Client: The target is a replication-relaxation family protein from Streptomyces, with this sequence: DAGGGDRLALLVLAQYRMATTEQMHLIVAPGVRIEQTRRRLAKLRAEGLVDRITLPQAGRTRAWFVTRYGAQVVAEWPELRDWQPSKLVGDRTAARLRAGHALTVTETGIAFLQDARRRGDVCRPLDWIPEVHHSLGSGEAVIPDAAVLPAQPRRR

The starting binder is: MYKVKGMKKFDEGELTFYLVAHENENGNKLFLVVVKSKKPRGPNLVYPVKTKEEIIEVVEKHSGLPKNKEIILKIIDEFEREYMQ

Backbone model:
């Protein structure tokens, strides 16, 4: 699956926005050794298609995302349907600031995929197409990043 | 980093709703409602929620008055008891 696996990995990183090595493994290749995922990500990074940051508070976990070049490549692919990169795609500072939010959404997508797999439902990695909404009258337009401010429930 | 601690789901019409509980290493909690059409290739609408009432608001926004209201409210109550306390 070398050629098909590279394409899928790029598509997942673009559509999910960010994933750790371990998350990528669970999404694209859960039936094989994680070393295959590590090698694939290292190869894609060497080709300039993806980049990574290290999360110091998470045991030096590496979080991956597409570069601006990688985003330009995948934007031509039909699997992503109306996908557009953020203005800060590939920027490590922006990735570091948004990692908590992005990785939480990715972790939710993994739970969704694993639940479908346990039930025997057809569910492909690209069937997770997150659109984050804020439905509340008091609210802000983004998912809270708990690392920024502690939130408390409102009481009446 | 948040991790999923639990998830419940229910159907209403052509939609599936997922209630998702996250917790990070500091014990902070985050709750989401995910709304998914049963049709393939639709987006997964992700709503952060803080209370049971907000979960109900998302369900009503997308389904109006649900046909299986008692079952749905029981699942929401169980989610609140298990994760939102």

Consultant: All the structures and binding outcomes here are predictions from modeled complexes, not measurements.

Client: What's the verdict on H22Y/P43W/E54W in the starting binder?

Consultant: Very unfavorable, with much weaker predicted binding. Originally, binder His22 lies against the target's helical residues Thr104, Glu107 and Thr108, hydrogen-bonding to the last. Binder Pro43 meets target Glu131, and binder Glu54 meets target Leu136. With large aromatics at all three positions, the binder has no reliable placement. Crowding is plausible, but no single substitution can be blamed.

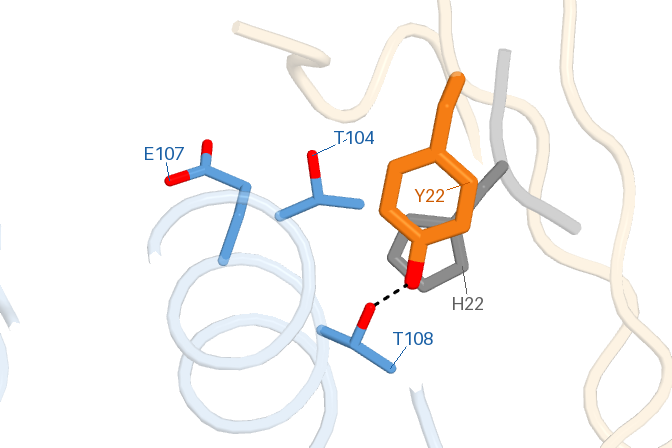
H22Y beside target Thr104, Glu107 and Thr108, with the old side chain gray, the new one orange and target residues blue. The close-ups each come from a single predicted structure, whose polar contacts are dashed; the discussion ignores those that don't recur across predictions.

Client: What happens to binding when the binder carries K3N/H22N/P48K?

Consultant: It is predicted to deteriorate sharply. Binder Lys3 only grazes target Glu107, but His22 has its hydrogen bond to the target helix, and Pro48 rests on target Ile143. The variant's position is too uncertain to read new contacts. Shortening the histidine or putting a charge beside a hydrophobic residue could each contribute.

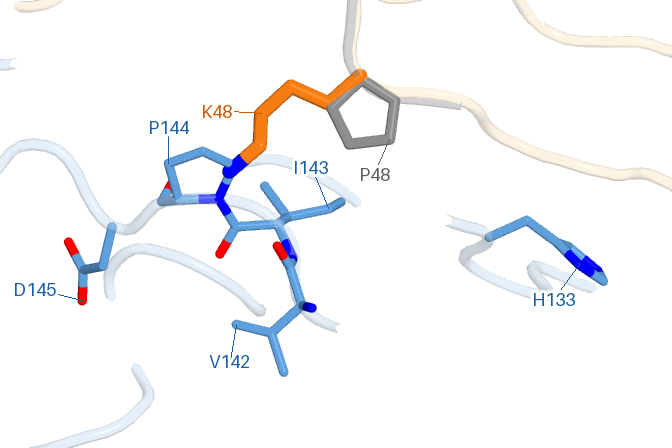
P48K, overlaid on the starting pose, near target His133, Ile143 and Asp145.

Client: Would P48L alone strengthen the grip on the target?

Consultant: No, it weakens the predicted grip. Where proline sits against target Ile143, leucine only brushes that residue and target His133. Binder Leu32 also loses contact with target Thr108. Extra hydrophobic bulk apparently doesn't help here unless it settles against the target.

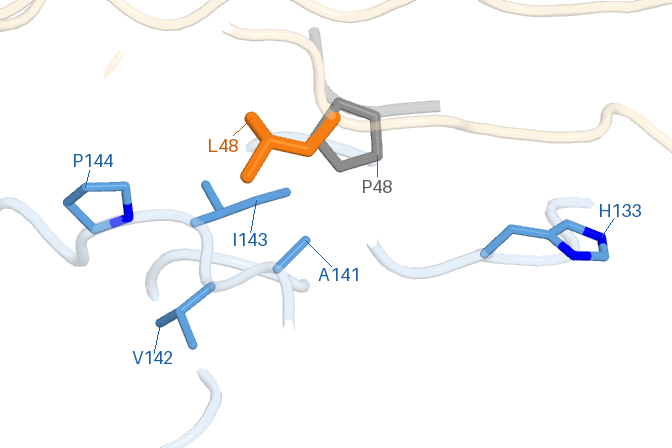
P48L near target His133, Val142 and Ile143.

Client: What's the verdict on V4Q/Y47N?

Consultant: Strongly unfavorable in the prediction. In the starting binder, Val4 lies against target Glu107 and Ala111, and Tyr47 against target His133 and Ser135. The variant finds no dependable binding position. Polar amides may replace those packing surfaces poorly, though the two effects can't be separated.

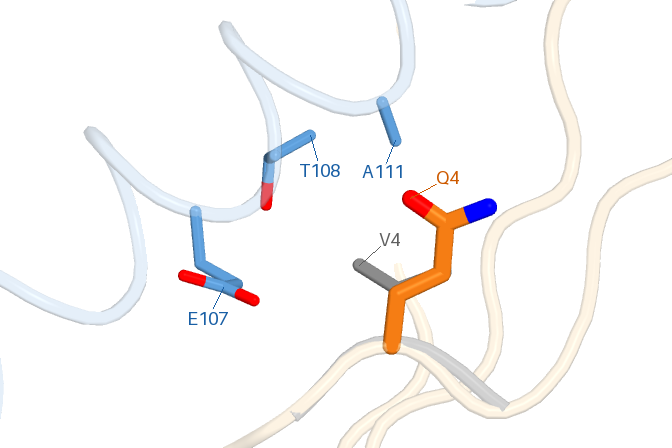
V4Q, overlaid on the starting pose, with target Glu107, Thr108 and Ala111.

Client: What happens with H22N/N28E/N44Q?

Consultant: Modeled binding deteriorates, and the binder shifts on the target. Its Asn22 touches target Thr104 but gives up histidine's contacts with Glu107 and Thr108, including the hydrogen bond. Binder Leu32 leaves target Thr108 too. Binder position 28 has no lasting contact either way, and Gln44 preserves what asparagine does, so H22N is the likeliest cause, though it isn't isolated.

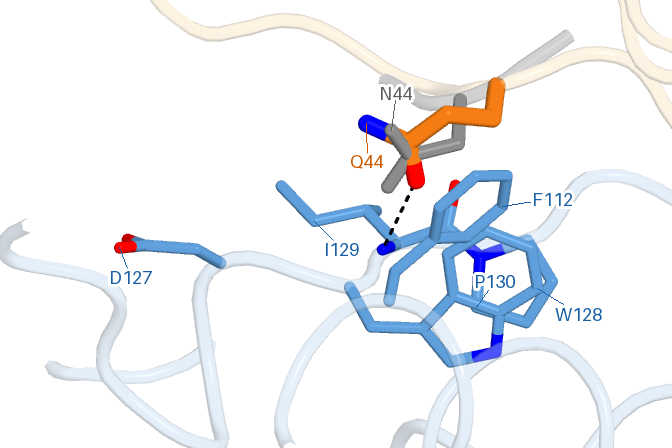
N44Q beside target Asp127, Trp128 and Ile129.

Client: Would L45A/V46K strengthen the grip?

Consultant: No, the expected grip is far weaker. These binder residues belong to a strand that pairs with the target's backbone. Leu45 covers target Glu131 and His133, while Val46 makes backbone hydrogen bonds to both and nestles against target Trp128 and Val132. No convincing complex emerges for the variant. Alanine presumably removes packing, while lysine brings length and charge into a hydrophobic spot.

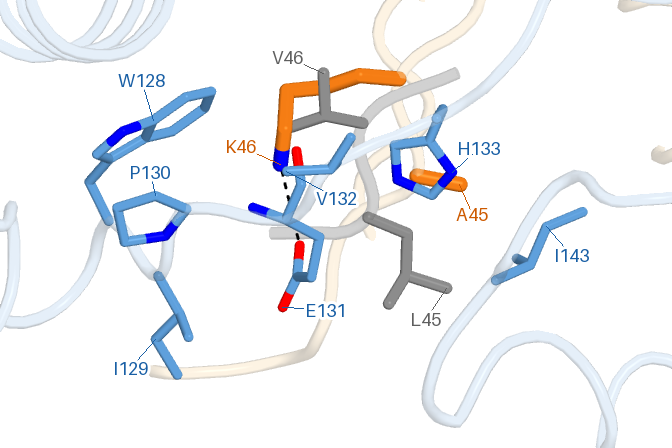
L45A/V46K with target Trp128, Glu131, Val132 and His133.

Client: What's the verdict on G42Q/N44Q?

Consultant: Favorable: predicted binding improves, and this variant replaces the start as the running best. Binder Gln44 retains the packing against target Trp128 and backbone pairing with Ile129 and Glu131. Its longer side chain now hydrogen-bonds to the backbone of target Asp127 as well as Ile129. Binder position 42 still only skims target Ile129, but neighboring Pro43 gains contact there. Binder Lys9 also moves away from the like charge of target Arg119, while binder Leu32 loses target Thr108. The added hydrogen bond may explain the gain, but neither substitution is tested alone.

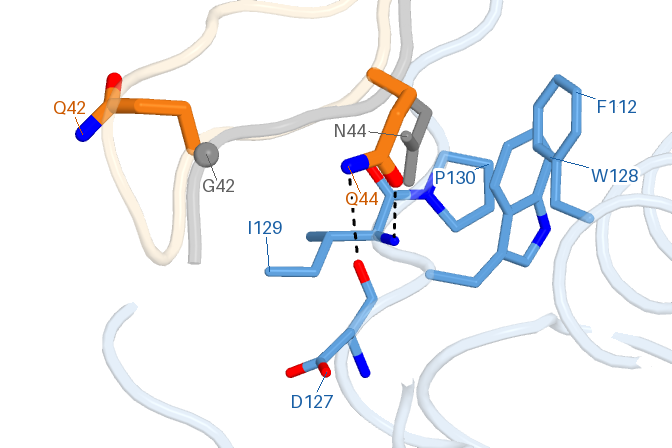
G42Q/N44Q beside target Asp127, Trp128 and Ile129.

Client: What happens when that running best carries V46Y?

Consultant: Computed binding falls steeply. Valine fits against target Val105, Trp128 and Val132. Tyrosine instead meets target Val105, Pro130 and Ile143 and hydrogen-bonds to the Pro130 backbone. The binder shifts, losing the backbone bonds from position 46 to target Glu131 and His133, and from Gln44 to target Glu131. The ring seems too large to fit while the strands stay paired.

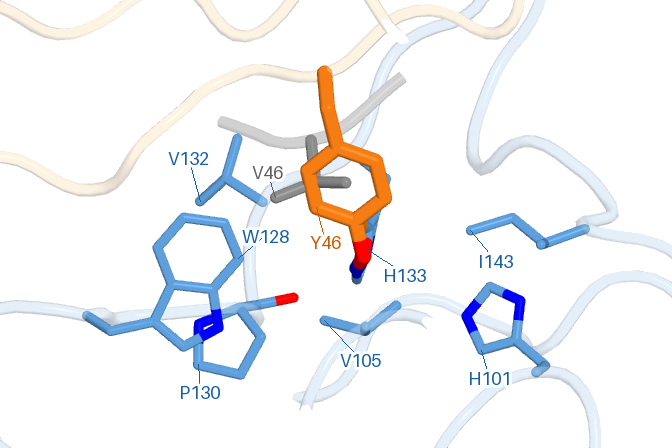
V46Y among target Val105, Trp128, Pro130, Val132 and Ile143.

Client: Would Q44P tighten the binder's hold?

Consultant: No, it greatly weakens the predicted hold, leaving no trustworthy docking arrangement. Binder Gln44 pairs through its backbone with target Ile129 and Glu131. Proline has no backbone amide hydrogen to donate and fits strands poorly, so it probably disrupts that pairing, besides removing glutamine's side-chain bonds.

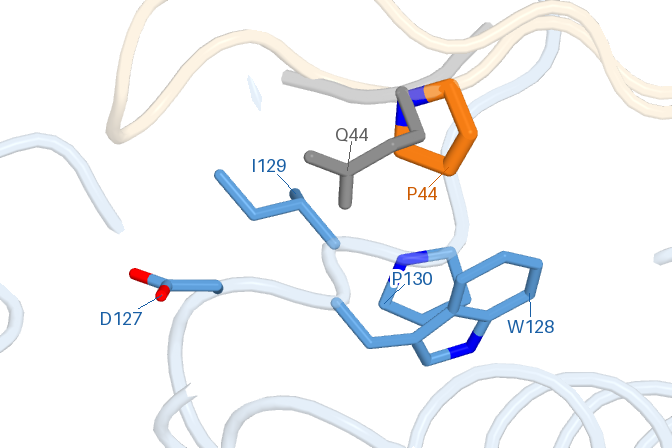
Q44P beside target Asp127, Trp128, Ile129 and Pro130.

Client: What's the verdict on L45Y?

Consultant: Unfavorable, with weaker binding expected. Leucine spans target Glu131 and His133, whereas tyrosine keeps only His133. Binder Pro43 also loses its contact with target Ile129. A branched aliphatic side chain may suit this face of the target strand better than a flat ring.

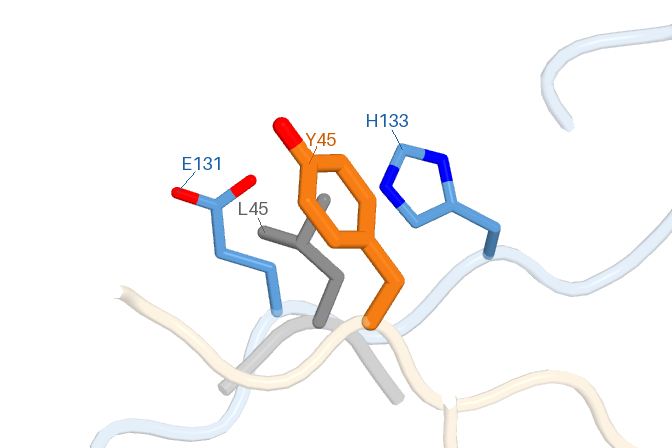
L45Y with target Glu131 and His133.

Client: What happens to binding with R41K/L45F?

Consultant: It is predicted to deteriorate. Binder Arg41 hydrogen-bonds to the backbone of target Glu79, despite lying near target Arg81. Lysine loses that bond and sits near another positive charge, target Arg124. Binder Phe45 keeps leucine's partners, but Pro43 again loses target Ile129. Either the missing bond or the aromatic ring could be responsible.

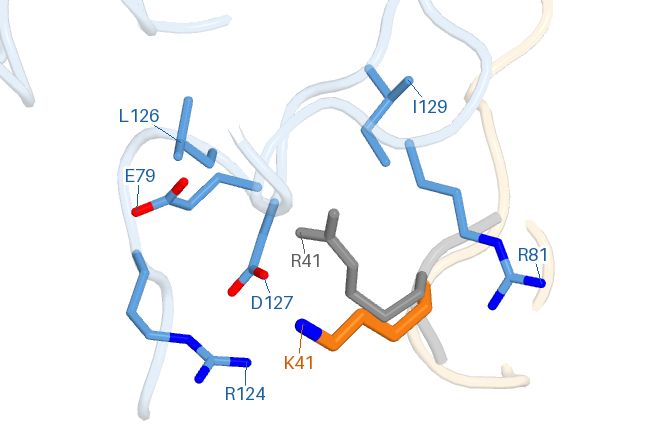
R41K with target Glu79, Arg81 and Arg124.

Client: Would R41V/P43Q strengthen the grip?

Consultant: No, the modeled grip weakens. Binder Val41 trades arginine's hydrogen bond for contact with target Pro153 and Arg154. Binder Gln43 keeps proline's partners, reaches target Leu149 and hydrogen-bonds to target Glu131. The contacts look richer, so they don't readily explain the result.

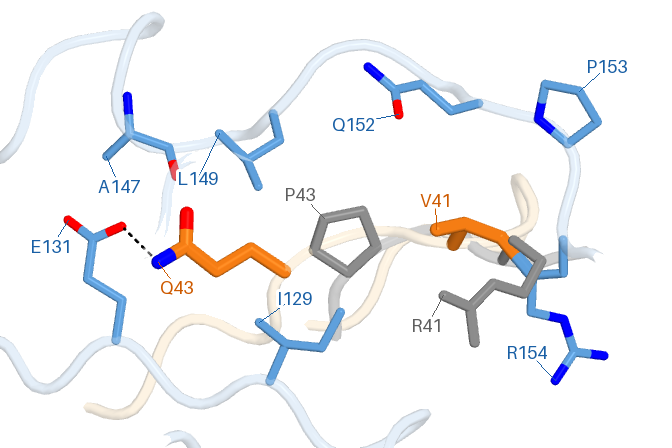
R41V/P43Q with target Ile129, Glu131, Leu149, Pro153 and Arg154.

Client: What's the verdict on V34F?

Consultant: Very unfavorable, with a large predicted loss of binding. In the running best, Val34 tucks against target Phe112 and Trp128. With phenylalanine, the binder can't be placed with confidence. The likely reason is that the space beside those two target rings accommodates valine but not another ring.

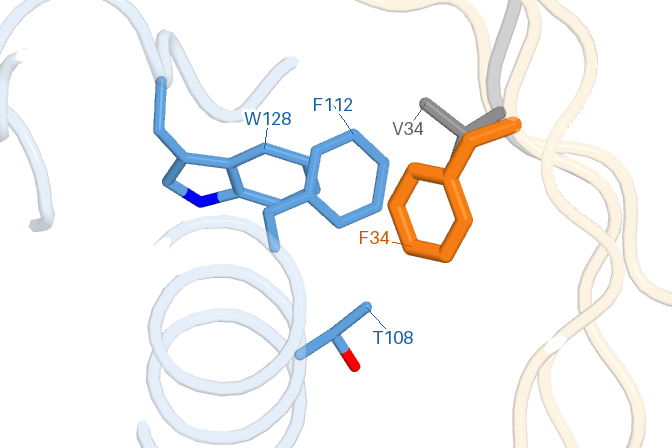
V34F beside target Thr108, Phe112 and Trp128.

Client: What happens when the binder carries E54D?

Consultant: Binding is expected to stay level, so the substitution isn't kept. Glu54, on a binder helix, only grazes target Leu136 and Gly137. Aspartate rests against that leucine, as does binder Glu57, and binder Leu30 gains contact with target Thr104. These adjustments apparently add little.

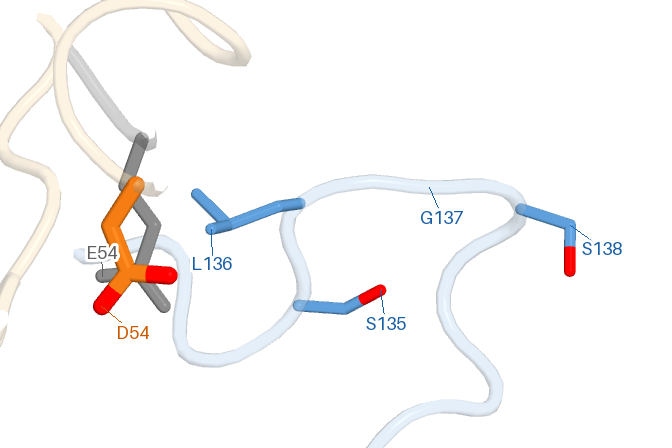
E54D near target Ser135, Leu136 and Gly137.

Client: Would M1T/Q44Y strengthen the grip?

Consultant: No, predicted binding stays roughly where it is, and the running best stands. Binder Met1 contacts target Gln23, whereas threonine hardly reaches target Leu55. Binder Tyr44 loses glutamine's side-chain hydrogen bonds but lies against target Phe112 as well as Trp128, with backbone pairing intact. Position 44 seems able to accept different side chains provided that pairing survives, although the two substitutions could offset each other.

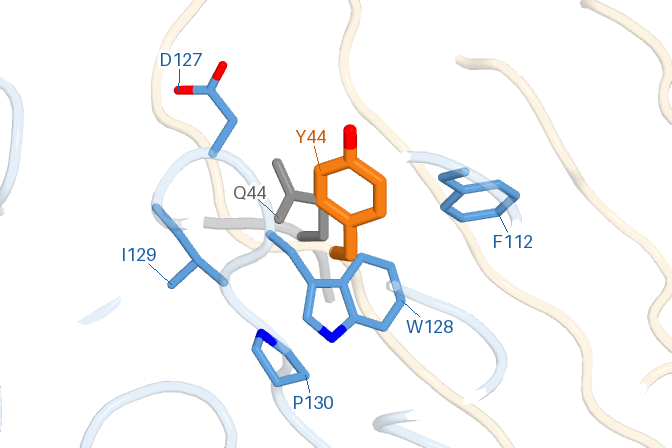
Q44Y with target Phe112, Asp127, Trp128 and Ile129.

Client: What's the verdict on Y2R/L30E/I75V?

Consultant: Favorable: computed binding improves, and all three substitutions join the running best. Binder Tyr2 simply rests on target Thr104. Arginine hydrogen-bonds to that threonine and to the backbone of target Gly100, while lying along target Leu103 and Glu107. Binder Glu30 turns leucine's glancing contact into another hydrogen bond to target Thr104. Binder His22 also regains packing against the target helix, though Met1 loses target Gln23. Binder position 75 has no steady target contact before or after. Polar partners around the threonine plausibly drive the gain, but the credit belongs to the set.

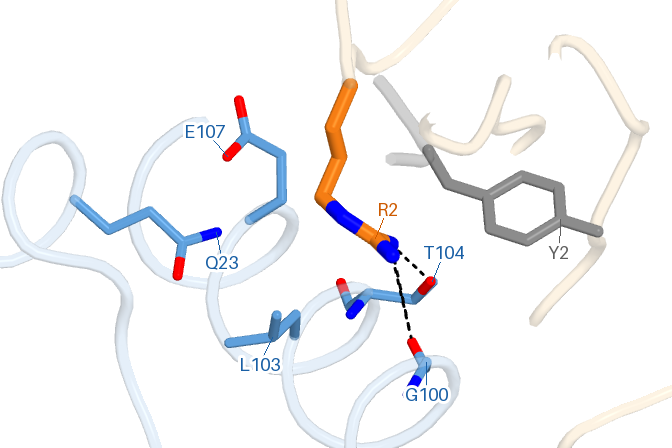
Y2R with target Gly100, Leu103, Thr104 and Glu107.

Client: What happens when this binder also carries P48F?

Consultant: Predicted binding improves, making this the running best. In this background, binder Pro48 touches target His101 and Val132. Phenylalanine keeps both and adds target Thr104 and Val105, bridging the target's helix and strand. Its broad ring seems to fill space that proline leaves open. Leucine makes no such bridge in the starting binder, though the different background may matter along with shape.

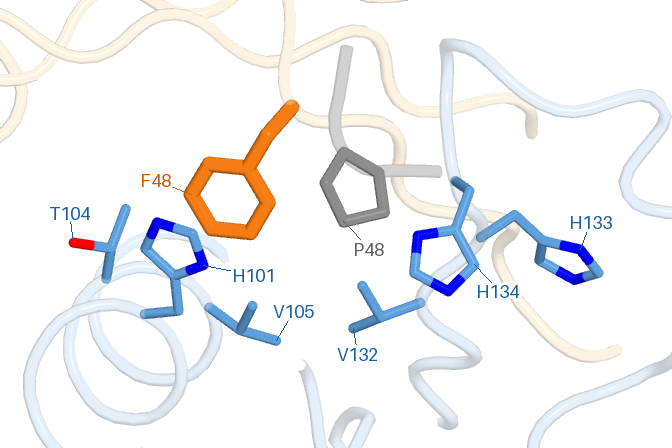
P48F among target His101, Thr104, Val105 and Val132.

Client: Would V20T strengthen the grip?

Consultant: No, modeled binding stays about the same, so valine remains. It sits against target Thr108, which the similarly sized but more polar threonine only brushes. Binder Arg2 gains a salt bridge to target Glu107, and binder Lys3 and His22 gain hydrogen bonds to it, while binder Val4 loses target Ala111. The gains and losses may cancel.

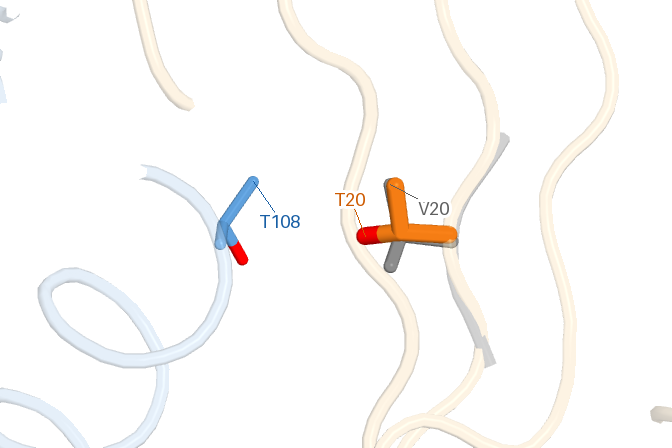
V20T beside target Thr108.

Client: Which design is best overall?

Consultant: The one carrying Y2R/L30E/G42Q/N44Q/P48F/I75V. It is predicted to bind far better than the start, with a confidently modeled interface. Its sequence is: MRKVKGMKKFDEGELTFYLVAHENENGNKEFLVVVKSKKPRQPQLVYFVKTKEEIIEVVEKHSGLPKNKEIILKVIDEFEREYMQ

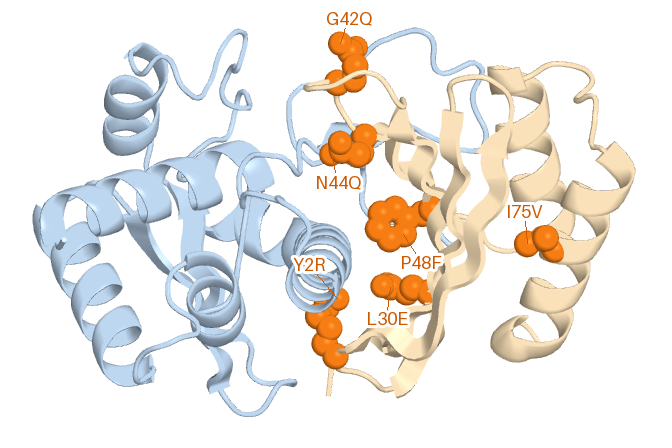
The whole final complex, with the target pale blue, the binder pale orange and side chains that differ from the start as orange spheres.

Client: What does this target want from a binder?

Consultant: The predictions favor a binder strand whose positions 44 and 46 pair with the backbone of target Ile129, Glu131 and His133. Along that binder strand, glutamine suits 44, with tyrosine apparently tolerated. Leucine is preferred at 45, compact valine at 46, and phenylalanine at 48, where it reaches the target helix.

Against that helix, they favor keeping binder His22 beside target Thr108, and supplying hydrogen-bonding partners for target Thr104, as binder Arg2 and Glu30 do together. Small hydrophobic residues complete the fit, with binder Val4 against target Ala111 and binder Val34 against target Phe112 and Trp128.

On the binder, the predictions argue most strongly against proline at 44 and aromatic bulk at 34 or 46, and also against tyrosine at 45. Replacing Val4, His22, Arg41, Pro43 or Tyr47, or putting a charge at 46 or 48, looks risky too, though that evidence comes only from combined substitutions. Above all, they favor adding contacts in ways that leave the backbone pairing intact.